# Fitting a minibinder to a response regulator receiver protein

A surface that mixes acidic and hydrophobic side chains poses a double problem. A binder gains by shielding nonpolar groups from water, but any carboxylate it covers along the way needs a new polar partner. The target here, a response regulator receiver protein from Nitrobacteraceae, presented such a surface: a helix bearing both kinds of side chain, beside a cluster of acidic residues on loops and strands.

The target sequence, which may be one domain of the protein: MPFSPPRIRILVVEDETFIRMDVVEMLIEAGFDVVEAVSADEGIRTLERDPDIRLMFTDIDMPGAMNGLKLAAAVRERWPPIRIIATSGQFKLQDGDLPPDARFFVKPCQPAQIIDAIRELTGGT

The starting design, an 88-residue minibinder: MTPEERRIQRLADRIEEAGLDRFARKYREGLRIFLRFKRLARNGGSGTRARAEFFIRLFRENVERTPVFLKEFIKRYGPNGGRRLAAQ

Predicted structure:
Amino acid sequence: MPFSPPRIRILVVEDETFIRMDVVEMLIEAGFDVVEAVSADEGIRTLERDPDIRLMFTDIDMPGAMNGLKLAAAVRERWPPIRIIATSGQFKLQDGDLPPDARFFVKPCQPAQIIDAIRELTGGT
Amino acid sequence: MTPEERRIQRLADRIEEAGLDRFARKYREGLRIFLRFKRLARNGGSGTRARAEFFIRLFRENVERTPVFLKEFIKRYGPNGGRRLAAQ
Repeated sequence: MPFSPPRIRILVVEDETFIRMDVVEMLIEAGFDVVEAVSADEGIRTLERDPDIRLMFTDIDMPGAMNGLKLAAAVRERWPPIRIIATSGQFKLQDGDLPPDARFFVKPCQPAQIIDAIRELTGGT
Repeated sequence: MTPEERRIQRLADRIEEAGLDRFARKYREGLRIFLRFKRLARNGGSGTRARAEFFIRLFRENVERTPVFLKEFIKRYGPNGGRRLAAQ
């Protein structure tokens, strides 16, 4: 019997097109299944429609009424099993800005660091 | 640093001067990605080179549109419009 376990499905939330395409390509090359969103609102709608998403990778520097921090909080509350990685070009978060089990990276991120974090957060599967 | 890289950095500075701080940060992040793809285009195998060249073209097109965007933004909102809008 061949064993091809399903790829881990990752939601990428990033408003800037060039940056989003770079992240998506990195994750596809690493063997992940990727779904994109250009805003927090689109991210929420995507999660409502796709129960197979295991991890959200989100930029928290997004503008608008629902920023990435609010998105992370909403996802933790509504979809507790989903793991969260957040990134920012800013160096600091205050304590409690992210859910306690979320991982945070200051940009620029090495691809290997991101991929290792995804596997760690989902690898108990 | 090449003349192209200096031009892109000056555009990032102009974006920041207009008060569009988030846009400036993402533009500088895009520059770092662009420089990585230039290296991949030089050093990669044929599939990697083709993909890198595609991303390079996309970024260059974005760079070419930026001065027009900034002129229109400044015309509408003034030379510090980004900070005025963020303060609302």

The binder faced the target with its second and third helices. All structures and changes in binding described here came from computer prediction rather than experiment. Each variant was made from the best design so far and compared with it.

## Arg51→Tyr

Replacing Arg51 with tyrosine was predicted to weaken binding greatly. From binder helix 3, the arginine had formed salt bridges with target Glu25 and Glu29. Tyrosine can donate a hydrogen bond but has no positive charge, so lost charge pairing was a likely cause. The variant could not be placed reliably on the target, and Arg51 was kept.

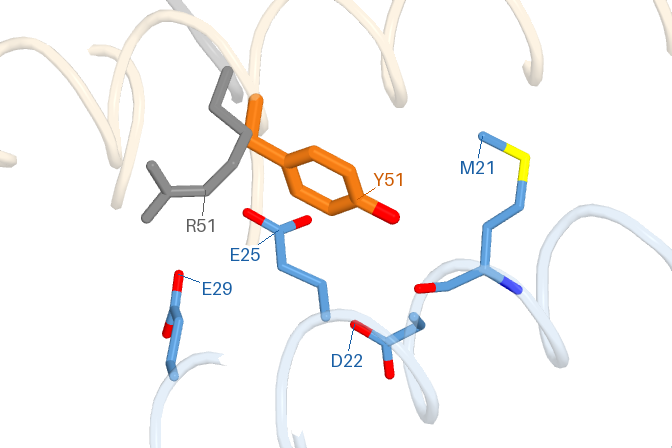
Arg51→Tyr laid onto the earlier pose, with the old side chain gray, the new one orange, and target Met21, Asp22, Glu25 and Glu29 blue. Throughout, dashed lines are the polar contacts of just the one model drawn; the text follows the consensus of the predictions, so the two can differ.

## Glu29→Asn and Phe59→His

The variant carrying Glu29→Asn and Phe59→His was expected to be a much weaker binder. Binder Glu29, on helix 2, had lain against target Ile19 and paired with target Lys107, while Phe59, on helix 3, had rested on target Phe18. The substitutions removed a charge and made a nonpolar ring smaller and more polar. No dependable complex emerged, and either change could have been responsible. Neither was retained.

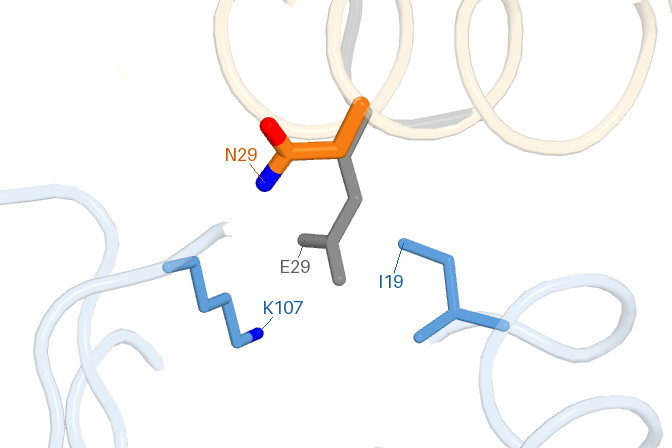
Glu29→Asn laid onto the earlier pose, beside target Ile19 and Lys107.

## Phe37→Arg

Phe37→Arg was predicted to strengthen binding greatly. The phenylalanine, on binder helix 2, had only grazed target Asp22, whereas arginine formed a salt bridge with it. A phenyl ring offers a carboxylate little, so the gain probably came from supplying a complementary charge. This variant became the best design so far.

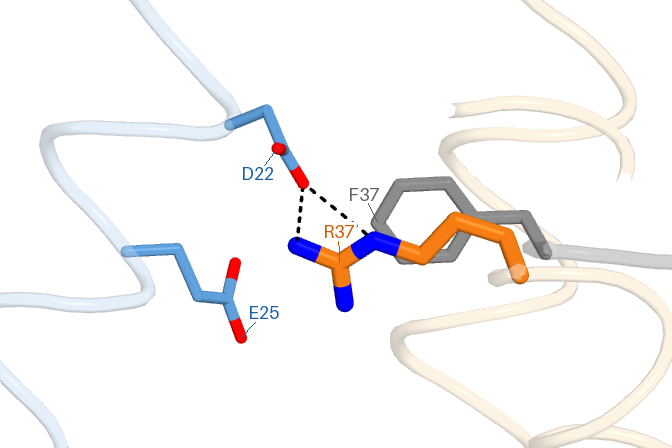
Phe37→Arg with target Asp22 and Glu25.

## Arg22→Lys

Arg22→Lys gave what was expected to be a far weaker binder. In the design containing Arg37, Arg22 on binder helix 2 formed a salt bridge with target Asp15 and lay against target Asp61 and Pro63. Lysine lost the bridge and only brushed the target loop from Asp61 to Pro63. Positive charge alone was evidently insufficient, and the shape and hydrogen-bonding geometry of the side chain may have mattered more. Lysine was not adopted.

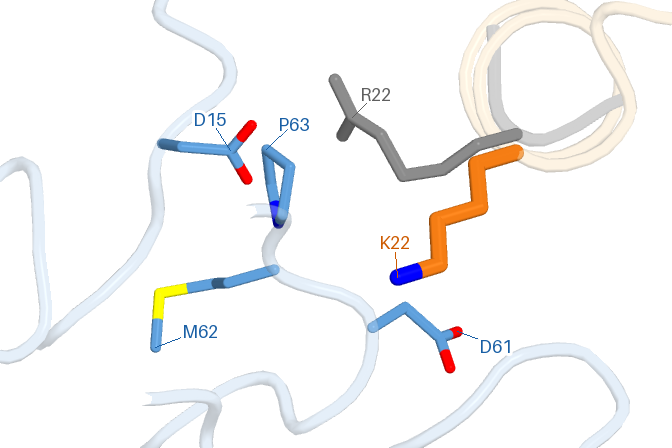
Arg22→Lys with target Asp15, Asp61, Met62 and Pro63.

## Arg22→Gln and Tyr27→Phe

Together, Arg22→Gln and Tyr27→Phe were predicted to weaken binding. Glutamine made a hydrogen bond to the backbone of target Asp61 but gave up the contacts with target Asp15 and Pro63. Nearby, binder Arg25 lost a salt bridge to Asp61. Position 27, also on helix 2, had no consistent contact with the target as either residue, although removing its hydroxyl could have affected the binder itself. The effects could not be separated, and the pair was set aside.

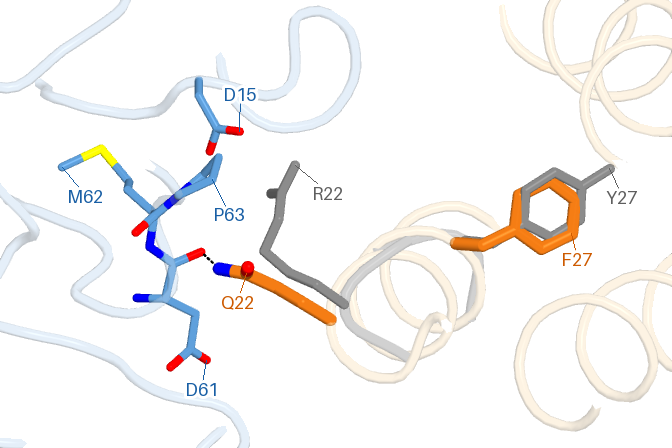
Arg22→Gln and Tyr27→Phe, shown with target Asp15, Asp61, Met62 and Pro63.

## Arg22→His

With Arg22→His, the design was expected to be a stronger binder. Histidine hydrogen-bonded to target Asp15 and the backbone of Asp61 while staying against Pro63. Elsewhere, binder Arg36 gained contact with target Pro111, and binder Arg25 lost its salt bridge to Asp61. The compact ring seemed to suit these loops, combining the backbone bond made by glutamine with the reach to Asp15 and Pro63 shown by arginine. His22 was carried forward alongside Arg37.

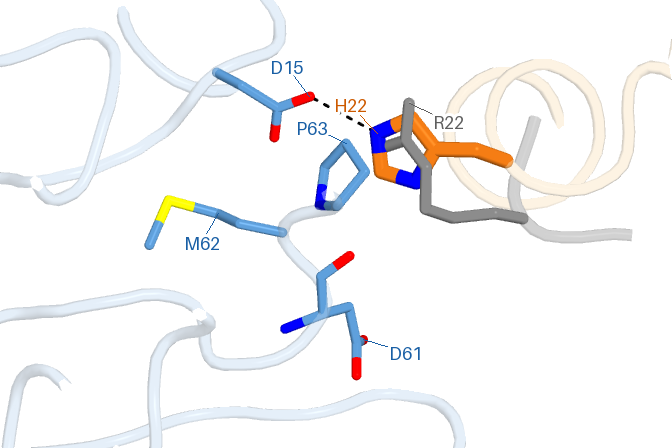
Arg22→His among target Asp15, Asp61, Met62 and Pro63.

## Gly30→Ala and Asn62→Glu

Combining Gly30→Ala with Asn62→Glu was predicted to weaken binding sharply. Both original residues, on binder helices 2 and 3 respectively, had made only glancing contact with target Phe18. Alanine lightly touched target Glu16, Phe18 and Ile19, and glutamate settled against Phe18. Meanwhile binder Ile33 lost contact with that ring, and binder Arg32 and Arg36 parted from target Pro108 and Pro111. The added methyl may have shifted helix 2, or the carboxylate may have been a poor neighbor for the ring. Both were discarded.

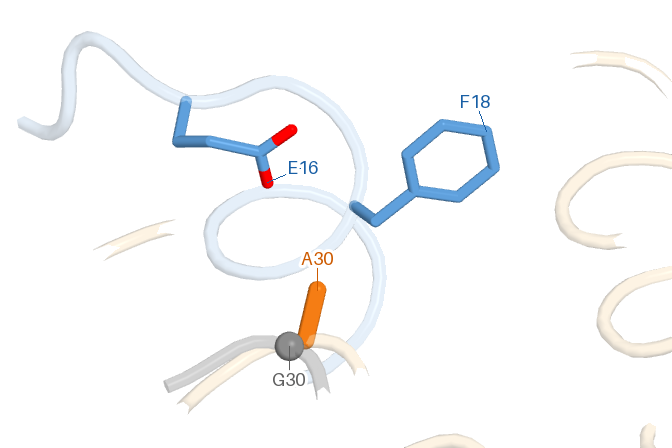
Gly30→Ala near target Glu16 and Phe18.

## Glu29→Leu

The Glu29→Leu variant was expected to be a weaker binder. Leucine preserved the packing against target Ile19 and Lys107 and removed a negative charge from the vicinity of target Glu14 and Asp59, but it could not form the salt bridge to Lys107. Contacts from binder Arg25 to target Gln90 and from binder Arg36 to target Pro111 also disappeared. The ion pair apparently outweighed the nearby repulsion, and the binder kept its glutamate.

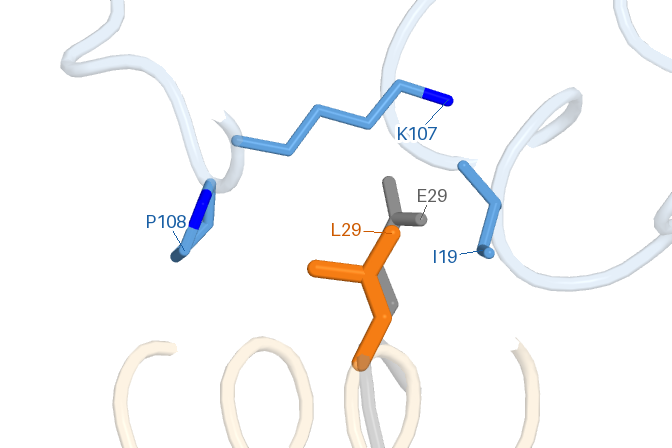
Glu29→Leu with target Ile19, Lys107 and Pro108.

## Lys26→Ser

Shortening Lys26 to serine was predicted to weaken binding severely. From binder helix 2, the lysine had formed salt bridges with target Glu14, Asp15 and Asp59 and run alongside Glu16 and Ile19, despite the like charge of target Lys107 nearby. The variant's placement was uncertain, but a short, neutral serine presumably could neither reach nor compensate this acidic cluster. Lys26 stayed.

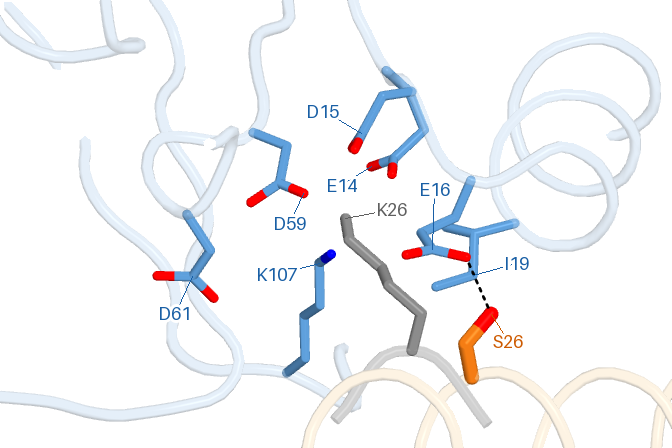
Lys26→Ser with target residues including Glu14, Asp15, Asp59 and Lys107.

## His22→Arg and Lys26→Arg

A much weaker binder was expected from His22→Arg together with Lys26→Arg. No trustworthy arrangement of the complex was found. The first substitution undid an earlier gain at the target loops. The second kept the positive charge but replaced a compact ammonium group with a broad guanidinium, which may have fitted poorly among target Glu14, Asp15 and Asp59. Its share of the loss was not isolated, and neither change was kept.

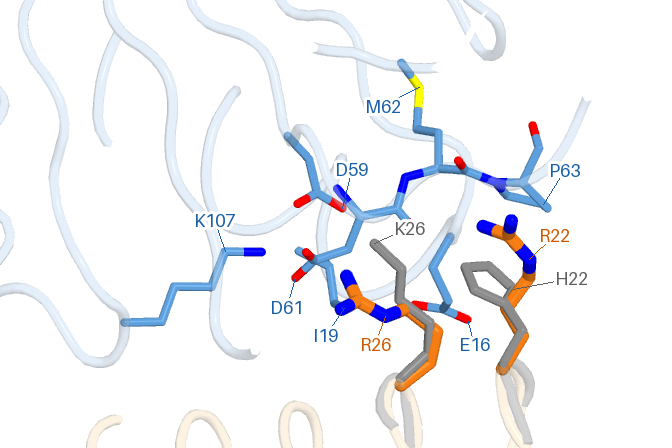
His22→Arg and Lys26→Arg laid onto the earlier pose, with target residues including Glu16, Asp59, Asp61 and Pro63.

## Phe59→Ile

Phe59→Ile was predicted to weaken binding by a wide margin. Isoleucine still touched target Phe18, but its helix 3 neighbors Phe54 and Leu58 both lost contact with target Met21. This suggested that hydrophobicity was not enough, and that the large, flat ring helped seat the helix across the nonpolar patch. Phenylalanine was retained.

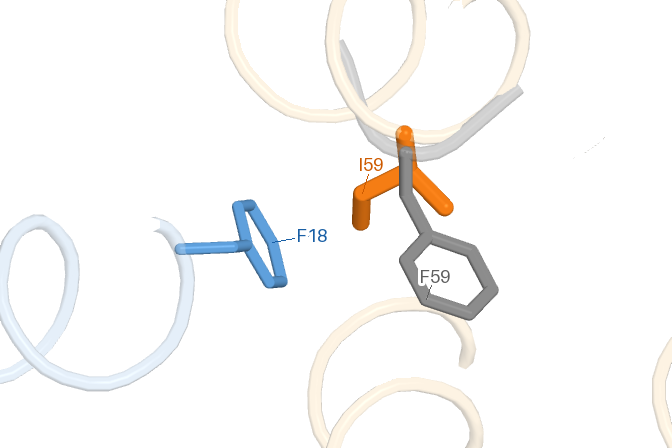
Phe59→Ile beside target Phe18.

## Arg36→Asn

Exchanging Arg36 for asparagine was expected to yield a weaker binder. The arginine, on binder helix 2, had paired with target Asp22 and leaned on target Pro111. Asparagine made no lasting contact, probably because it lacked both the length and the charge. Binder His22 also lost its hydrogen bond to the target Asp61 backbone, and binder Arg32 left target Pro108. The best design so far was unchanged.

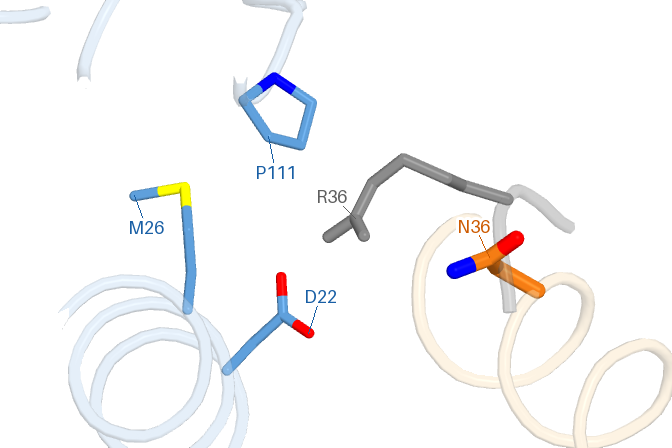
Arg36→Asn with target Asp22, Met26 and Pro111.

## His22→Glu and Phe59→His

The pairing of His22→Glu and Phe59→His was predicted to weaken binding drastically. Without a reliable model of the complex, the explanation rested on the old contacts. Glutamate would have brought negative charge to target Asp15 and Asp61, where His22 had made hydrogen bonds, and His59 would have offered target Phe18 a more polar partner. Either or both could have contributed, and the variant was dropped.

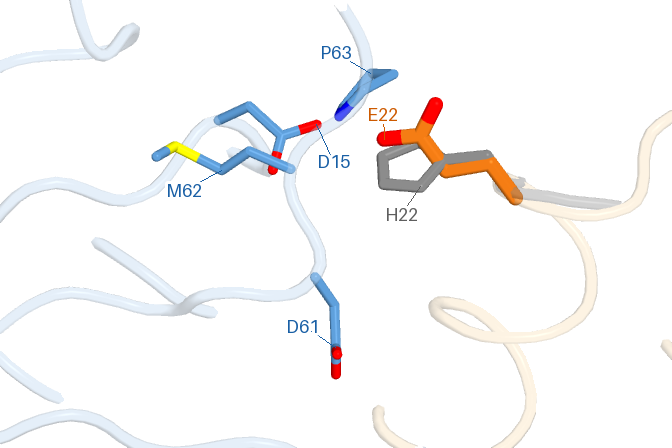
His22→Glu laid onto the earlier pose, near target Asp15, Asp61, Met62 and Pro63.

## Phe55→Arg

The Phe55→Arg variant was expected to be a far weaker binder. Phe55, on binder helix 3, had nestled against target Phe18, Met21, Asp22 and Glu25, and its replacement left the binding geometry unresolved. Although acidic residues bordered this position, its main role appeared to be covering Phe18 and Met21, a task ill suited to a strongly hydrated cation. Phe55 remained.

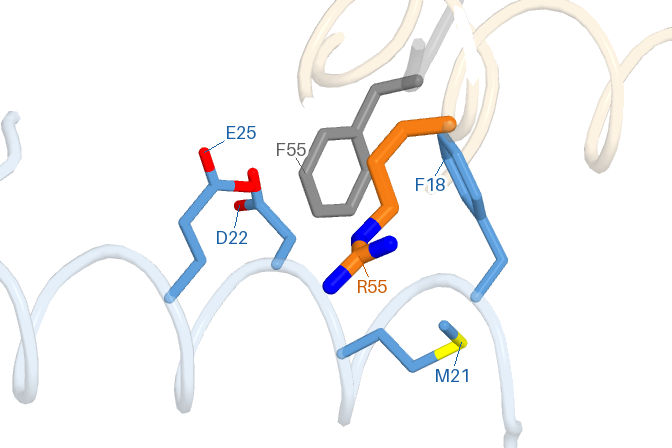
Phe55→Arg with target Phe18, Met21, Asp22 and Glu25.

## Leu58→Pro

Leu58→Pro was predicted to weaken binding greatly. Leucine had fitted against target Phe18 and Met21, whereas proline held no steady contact. Packing was also lost between binder Arg36, Arg51 and Phe54 and target Pro111, Glu25 and Met21, respectively. Proline lacks the amide hydrogen needed for helical hydrogen bonding, so it may have distorted helix 3 as well as removing nonpolar surface. It was not carried forward.

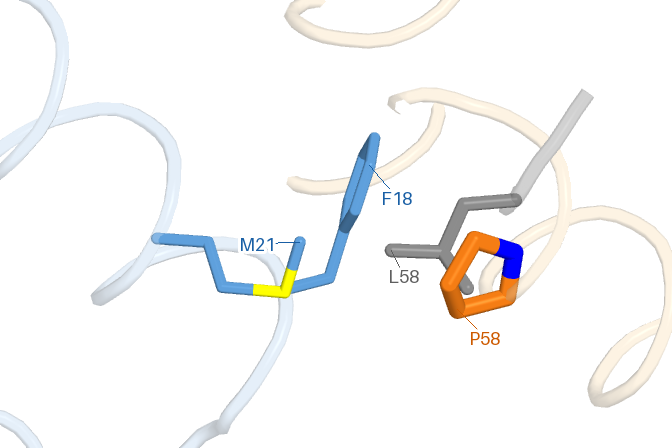
Leu58→Pro with target Phe18 and Met21.

## Lys26→Leu and Arg51→Met

With both Lys26→Leu and Arg51→Met, the design was expected to be a much weaker binder, and it could not be positioned with confidence. Nonpolar side chains could not reproduce the salt bridges from Lys26 to target Glu14, Asp15 and Asp59, or from Arg51 to target Glu25 and Glu29. The outcome agreed with the earlier single substitutions that removed each charge, and both basic residues were kept.

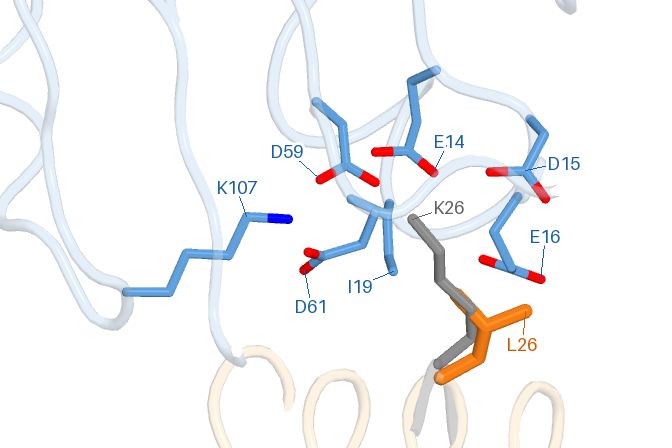
Lys26→Leu laid onto the earlier pose, with target residues including Glu14, Asp15, Ile19 and Asp59.

## Arg32→Asn and Gly47→Arg

Arg32→Asn with Gly47→Arg was predicted to strengthen binding. On binder helix 2, Arg32 had rested against target Pro108, which asparagine only skimmed. On helix 3, Gly47 had made no regular contact, but arginine reached target Glu29 and formed a salt bridge. The new ion pair was a plausible source of the gain, although neither substitution was tested alone. Both were adopted.

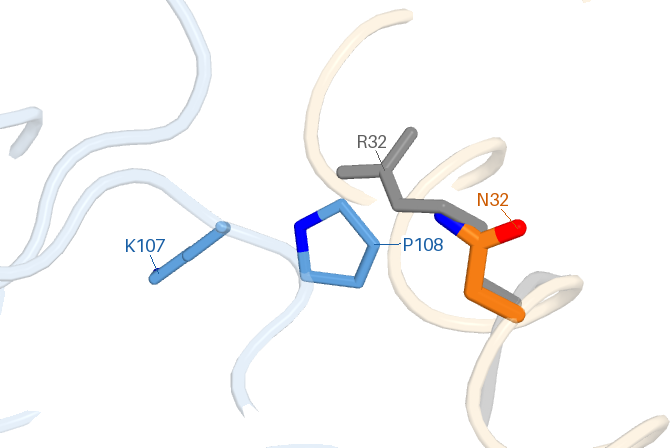
Arg32→Asn near target Lys107 and Pro108.

## The design with Arg22→His, Arg32→Asn, Phe37→Arg and Gly47→Arg

The best design overall carried these four substitutions and was expected to be a much stronger binder than the starting design. Its interface was modelled with confidence, and binder Arg37 now paired with target Glu25 as well as Asp22.

Its sequence: MTPEERRIQRLADRIEEAGLDHFARKYREGLNIFLRRKRLARNGGSRTRARAEFFIRLFRENVERTPVFLKEFIKRYGPNGGRRLAAQ

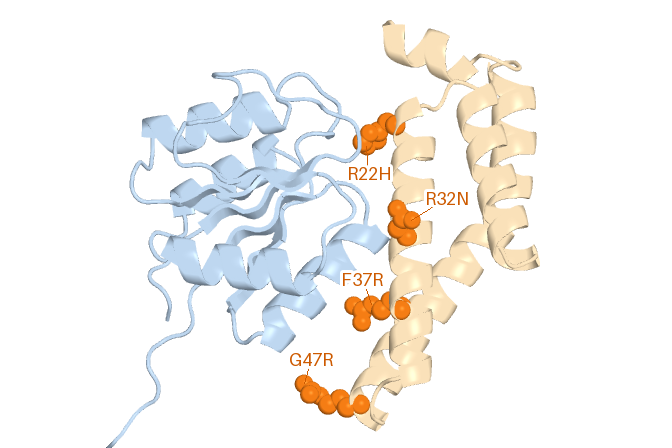
The whole final complex, with the target pale blue, the binder pale orange, and the side chains that differ from the start as orange spheres.

## What this target wants from a binder

The predictions favored positive charges placed where they could meet the target's carboxylates. That meant lysine at binder position 26 for the cluster of Glu14, Asp15 and Asp59, and arginines at 36, 37, 47 and 51 for the row of Asp22, Glu25 and Glu29 along the target helix. At binder position 22, histidine hydrogen-bonding to the target loops was preferred over arginine or lysine. At binder position 29, glutamate was favored as a partner for target Lys107.

Between these polar contacts, the predictions favored a nonpolar face of binder Ile33, Phe54, Phe55, Leu58 and Phe59 over target Phe18, Ile19 and Met21, although Ile33 and Phe54 were never varied. They argued against arginine at 55, proline at 58 or a smaller aliphatic side chain at 59, and against removing the binder's charges at 26, 29, 36 or 51.